User: The target is a PqqD family protein from Eubacterium: MKIKEGFVLRNMGGQAVVVSIGSASKVFNGMVKLNETGEYLWGKISDGASRNDLINSLLEKYDVDIELATKDVDNFITSLKTPGIIE
The starting nanobody is: EVQLVESGGGVVQPGGSLRLSCAASGFTVSDYLMIWYRQAAGIERELIASIFDDGGIDYVDSVKGRFTISRDNSENTMYLQMNSLRAEDTGLYYCTAIRFTGSGPVILSNGYWGQGTLVTVSS

Co-folded model of the target and the binder:
């Protein structure tokens, strides 16, 4: 999976915010706020991570089981995929 | 109902100044992340200045030192003072209001957008 062209991460006022530029604004004309976990997963997707890579990344960074990590990754992916921000 | 109305655009010579206004109704500007964008013909829309609900301000490098974002809470209006204007500042200037509510790793917010005000810098 990959981030669609024109969605860029910025630090604004100490917050991680994804903004749309150029033609990406026709896909999603708002903003995305990411917490620390969301920013971590966003960085992994930007580096070419797969769904399984994201799950493993949560298991390595946090004290969570695979069922919770899978659910959190799938929710994160769905939240970005539905408006067209990824893929 | 929510509205954002931009004004203050016009035609100016290089080196000139303009003050843009973004008058808001239906919400309180101090509760929102308020943003100026601009779009020149044939290029991507560019975020140029922002002011957060806590008063934090951010500029892109190309306007830093020349443009000043501010807000007047008693008038429920955001401003952009543009000085030392250049030909490359020509474009349609929009204001946007965004408020994030909720919690979690990812929060999406659709912004409110104005119609834009045209700035033309030419000799």
């Amino acid at each position: 999976m990959k981030i669609k062209e024109g969605f860029v991460l910025r630090n604004m006022g100490g917050q991680a915010v994804v903004v749309s530029i150029g033609s990406a604004s026709k896909v999603f004309n708002g903003m995305v706020k990411l917490n620390e976990t969301g920013e971590y997963l966003w960085g992994k997707i930007s580096d070419g991570a797969s769904r399984n890579d994201l799950i493993n990344s949560l298991l390595e960074k946090y004290d969570v089981d695979i069922e919770l990590a899978t659910k959190d990754v799938d929710n994160f992916i769905t939240s970005l995929k539905t408006p067209g921000i990824i893929e | 109902e929510v509205q954002l109305v931009e004004s203050g655009g016009g035609v100016v010579q290089p080196g000139g100044s303009l003050r843009l206004s973004c008058a808001a109704s239906g919400f309180t500007v101090s509760d929102y992340l308020m943003i100026w964008y601009r779009q020149a013909a044939g290029i991507e829309r560019e975020l140029i200045a922002s002011i957060f609900d806590d008063g934090g301000i951010d500029y892109v490098d190309s306007v830093k030192g020349r443009f000043t974002i501010s807000r007047d809470n008693s008038e429920n209006t955001m401003y952009l003072q543009m000085n030392s204007l250049r030909a490359e500042d020509t474009g349609l200037y929009y204001c946007t209001a965004i408020r994030f509510t909720g919690s979690g790793p990812v929060i999406l917010s659709n912004g409110y957008w104005g119609q834009g005000t045209l700035v033309t810098v030419s000799s």
Where do they meet?

Expert: Numbering each chain sequentially, the binder's CDR3 pairs its backbone with target M31, K33 and N35 and rests side chains against target F28, V32, L34, F76 and L80. CDR2 lies by target M12 and G13. These structures, and every gain or loss that follows, are computed estimates rather than measurements.

User: How would binding shift with F to R at position 52 and I to L at position 107?

Expert: It is predicted to strengthen, making this variant the current lead. R52 trades packing against target M12 and G13 for a hydrogen bond to G13's backbone. L107 keeps the backbone bond to target K33 and adds packing there, while binder P105 gains contact with target F76. Either mutation could be responsible.

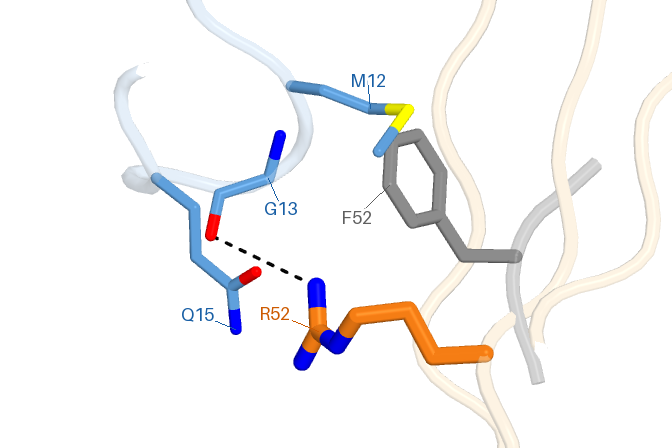
F to R at position 52, old side chain gray and new orange, with target M12, G13 and Q15 in blue. The close-ups each come from a single predicted structure, whose polar contacts are dashed; the text follows the consensus of the predictions, so the two can differ.

User: Would R to F at position 52 and P to K at position 105 hurt binding?

Expert: Yes, they are predicted to hurt badly. F52 exchanges the hydrogen bond for packing again. K105 forms a salt bridge with target D72 but leaves F76, and binder R45 and V106 lose target S20 and L80, respectively. The new charge pair apparently cannot compensate.

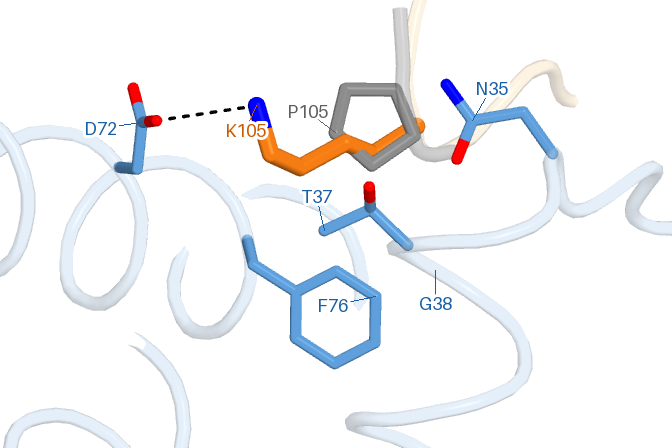
P to K at position 105, with target N35, D72 and F76.

User: Do F to M at position 100 and V to I at position 106 improve recognition?

Expert: No, predicted recognition worsens sharply, with no reliable placement. In the current lead, F100 covers target M31, V32 and K33, and V106 nestles against target L34, F76, S79 and L80. Both replacements are hydrophobic, so shape may matter.

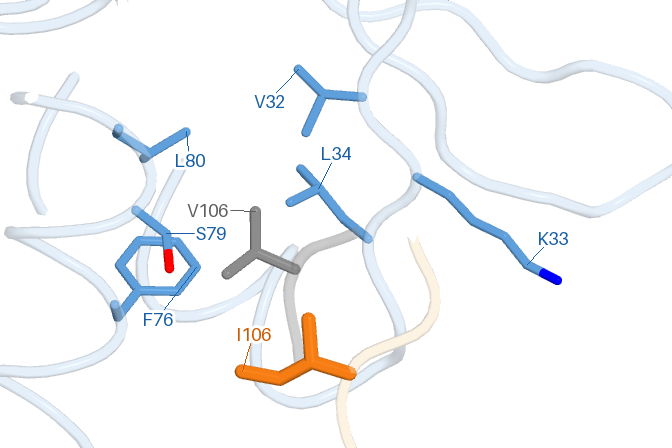
V to I at position 106, overlaid on the earlier pose, with target L34, F76 and L80.

User: What happens with I to A at position 98 and L to D at position 108?

Expert: Binding is expected to weaken greatly, and no convincing complex emerges. I98 ordinarily touches target M31, and L108 meets target F28, V32 and S79. Alanine offers less surface, and aspartate probably suits those mostly oily neighbors poorly.

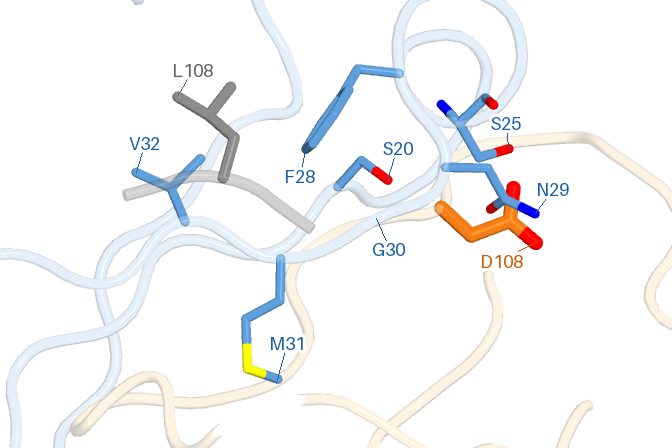
L to D at position 108, overlaid on the earlier pose, with target F28 and V32.

User: Would V to Y at position 106 and L to V at position 108 loosen the binder's hold?

Expert: Yes, severely in the prediction, which leaves its position uncertain. Tyrosine may crowd the space by target L34 and F76, while the shorter valine may fall short of target F28.

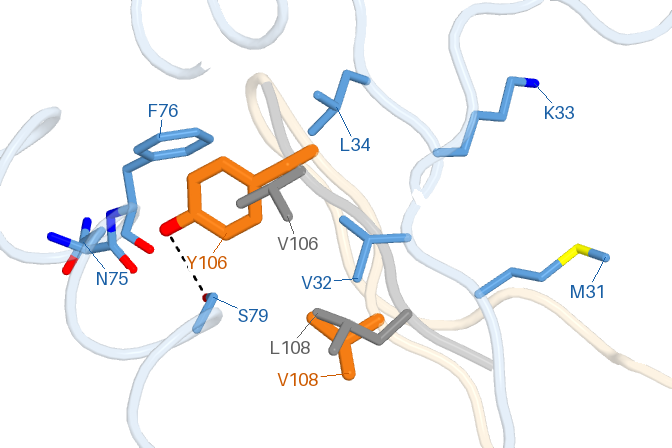
V to Y at position 106 and L to V at position 108, with target V32, L34 and F76.

User: Is recognition better with D to Y at position 58 and P to G at position 105?

Expert: No, it is predicted to be far worse, with no dependable arrangement. In the current lead, D58 of CDR2 touches target M12, and P105 touches target F76. Tyrosine adds bulk, and glycine may slacken a loop that proline stiffens.

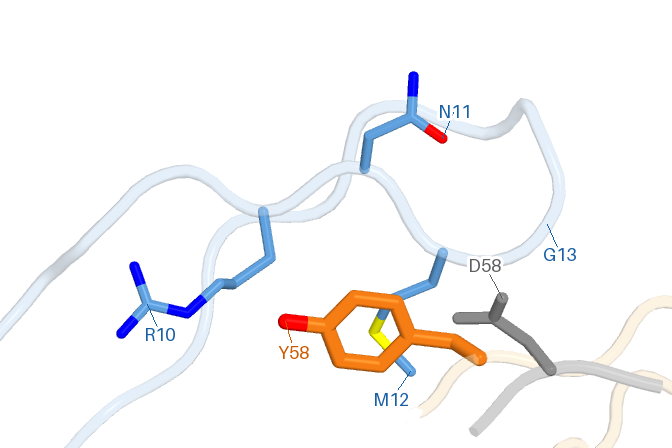
D to Y at position 58, with target M12 and G13.

User: How would binding respond to L to K at position 33 and N to G at position 110?

Expert: It is expected to fall steeply, and the docking becomes uncertain. L33 in CDR1 leans on target M12, where a charge may be unwelcome. N110 only grazes target F28, N29 and G30, but glycine could make CDR3 floppier.

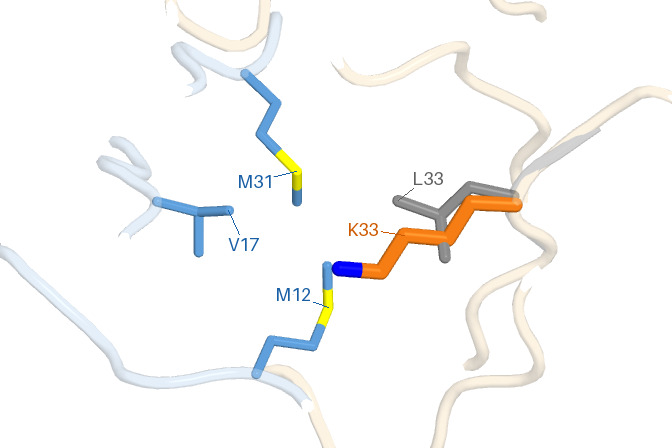
L to K at position 33, overlaid on the earlier pose, with target M12, V17 and M31.

User: Would G to L at position 104 and V to T at position 106 do harm?

Expert: Yes, a large loss is predicted, without a trustworthy complex. G104's backbone hydrogen-bonds to target N35, perhaps in a conformation leucine resists. Threonine resembles valine in shape but would bring a hydroxyl toward the target's hydrophobic L34 and F76.

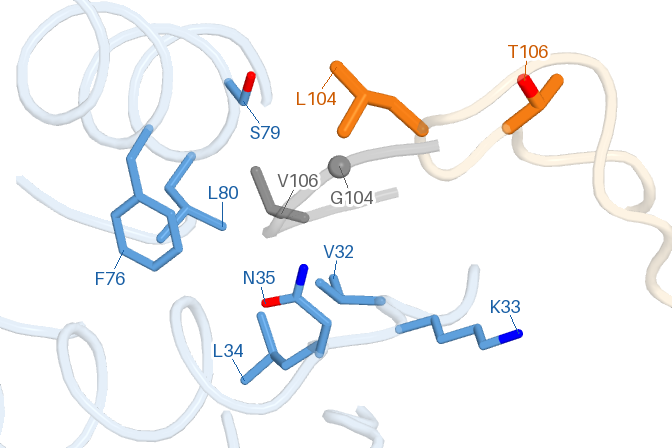
G to L at position 104 and V to T at position 106, overlaid on the earlier pose, with target L34, N35 and F76.

User: Do L to W at position 33 and S to F at position 50 improve recognition?

Expert: Yes, predicted recognition improves, and this variant becomes the current lead. Where L33 touches target M12, W33 spreads across target Q15, V17, M31 and K33. F50 in CDR2 presses against M12, which serine hardly reaches. The rings plausibly complement each other, though neither is tested alone.

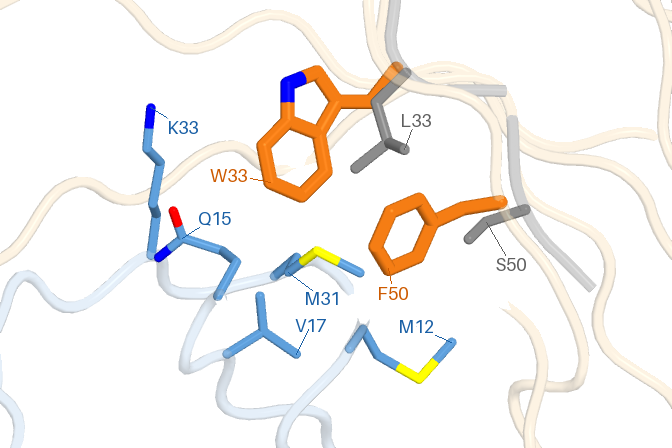
L to W at position 33 and S to F at position 50, with target M12, V17 and M31.

User: How would binding change with I to R at position 98 and N to Q at position 110?

Expert: It is predicted to weaken greatly. R98 leaves target M31 to touch G30 and hydrogen-bond to N29's backbone. Q110 settles against target F28, but binder V106 loses target L80. The new contacts seem a poor exchange for the lost hydrophobic packing.

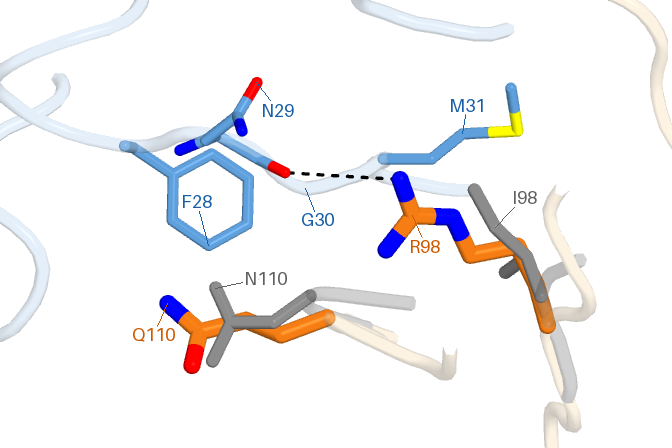
I to R at position 98 and N to Q at position 110, with target F28, N29 and M31.

User: Would W to F at position 33 and N to K at position 110 hurt?

Expert: Yes, modelled binding declines. F33 holds none of tryptophan's contacts steadily, while K110, like asparagine, merely brushes the target loop around N29. That suggests the smaller ring is the problem, without proving it.

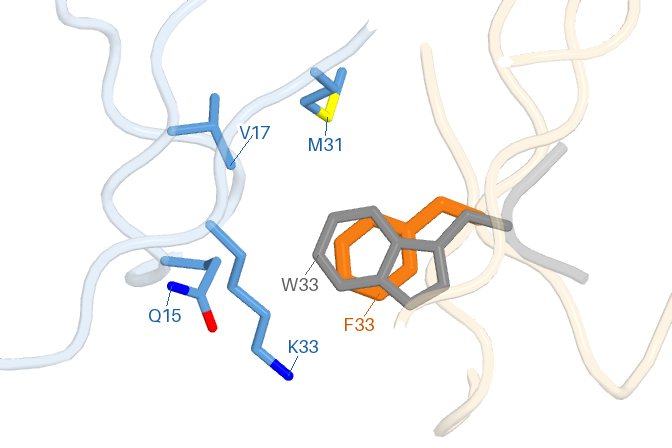
W to F at position 33, with target Q15, V17, M31 and K33.

User: Does recognition benefit from Y to I at position 59 and I to W at position 98?

Expert: No, it is predicted to worsen. Position 59 goes from no stable contact to skimming target M12. W98 keeps target M31 and adds G30. Despite gains elsewhere, binder R45, V106 and L108 lose contacts with target S20, L80 and S79, respectively, suggesting a shifted fit.

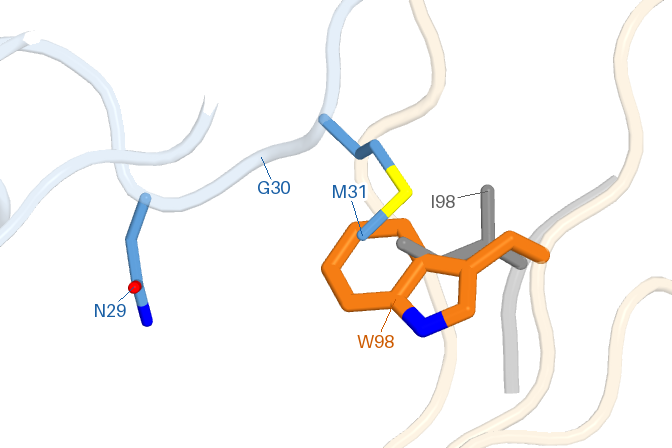
I to W at position 98, with target G30 and M31.

User: What would W to L at position 33 and L to G at position 108 do?

Expert: Computed binding drops sharply, with no settled placement. Leucine probably cannot match tryptophan's reach across target V17 and M31, and glycine removes the side chain that meets target F28 and V32.

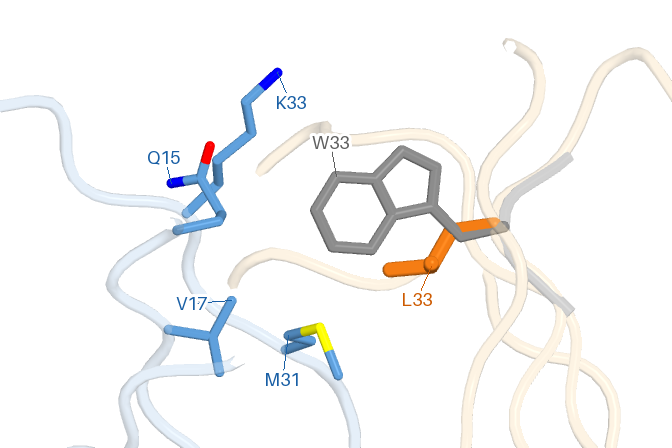
W to L at position 33, overlaid on the earlier pose, with target V17 and M31.

User: Would F to E at position 100 and L to N at position 108 impair binding?

Expert: Yes, heavy damage is predicted, and no credible bound structure appears. Both original side chains cover hydrophobic surface around target V32, which polar replacements would likely cover poorly.

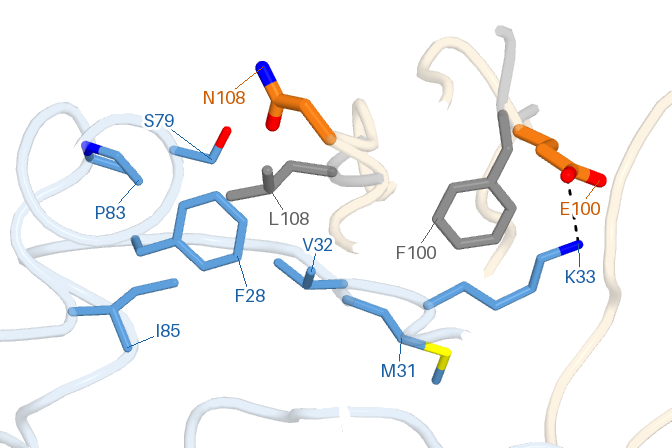
F to E at position 100 and L to N at position 108, with target F28, M31 and V32.

User: Do W to K at position 33 and D to F at position 58 enhance recognition?

Expert: No, expected recognition is much poorer, and the geometry is unresolved. Lysine lacks tryptophan's broad face and might repel target K33. In the current lead, D58 hydrogen-bonds to target G13's backbone, which a phenylalanine side chain cannot do.

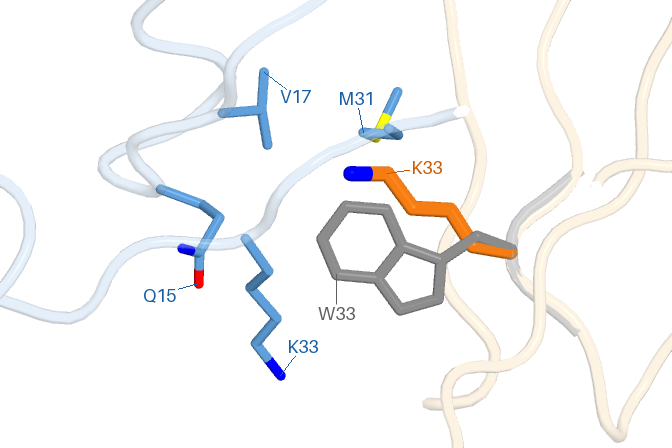
W to K at position 33, overlaid on the earlier pose, with target V17, M31 and K33.

User: How would binding shift with P to Y at position 105 and V to M at position 106?

Expert: It is predicted to weaken. Both keep their contacts, with Y105 adding target T37, L41 and a hydrogen bond to D72, and M106 adding target V32. However, binder R45 loses its bond to target S20, and L108 leaves target S79. The extra bulk may displace other parts of the interface.

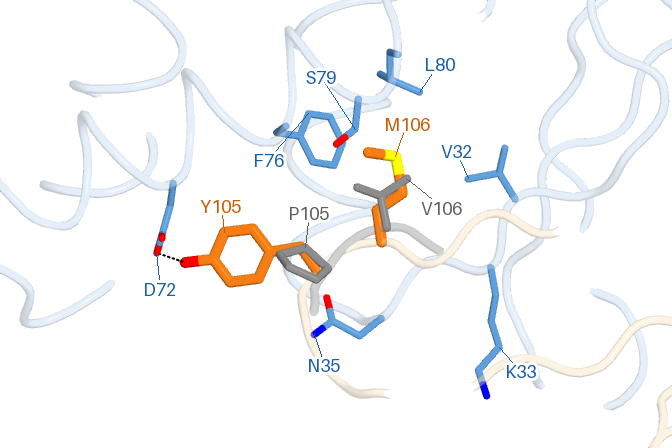
P to Y at position 105 and V to M at position 106, with target V32, D72 and F76.

User: Which design comes out best overall?

Expert: The one carrying W33, F50, R52 and L107. It is predicted to bind far better than the start, with moderate confidence in its interface: EVQLVESGGGVVQPGGSLRLSCAASGFTVSDYWMIWYRQAAGIERELIAFIRDDGGIDYVDSVKGRFTISRDNSENTMYLQMNSLRAEDTGLYYCTAIRFTGSGPVLLSNGYWGQGTLVTVSS

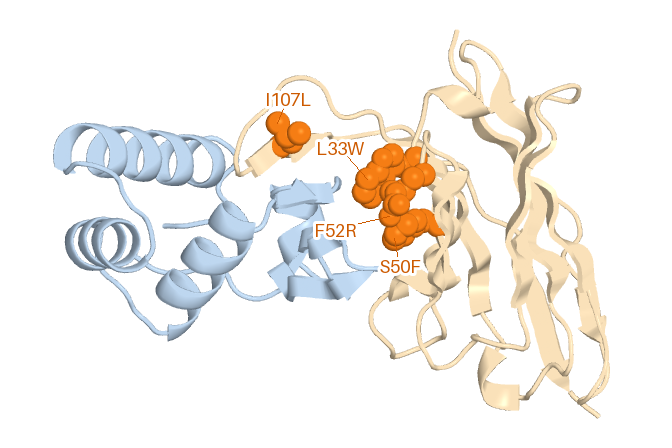
The final complex, target pale blue and binder pale orange, with side chains that differ from the start as orange spheres.

User: What does this target want from a binder?

Expert: The predictions favor a CDR3 whose backbone at 105, 107 and 109 pairs with target N35, K33 and M31, supported by fitted hydrophobic side chains: I98 and F100 over target M31, compact P105 and V106 against target F76, and L108 against target F28 and V32. They also favor a broad aromatic at 33, another at 50 covering target M12, and hydrogen bonds from binder R45 and D58.

They disfavor variants with charged or polar residues at those hydrophobic positions, smaller side chains in place of W33 or L108, or extra bulk at 98, 105 or 106, even when new contacts form. Because the mutations come in pairs, each single-position preference remains an inference.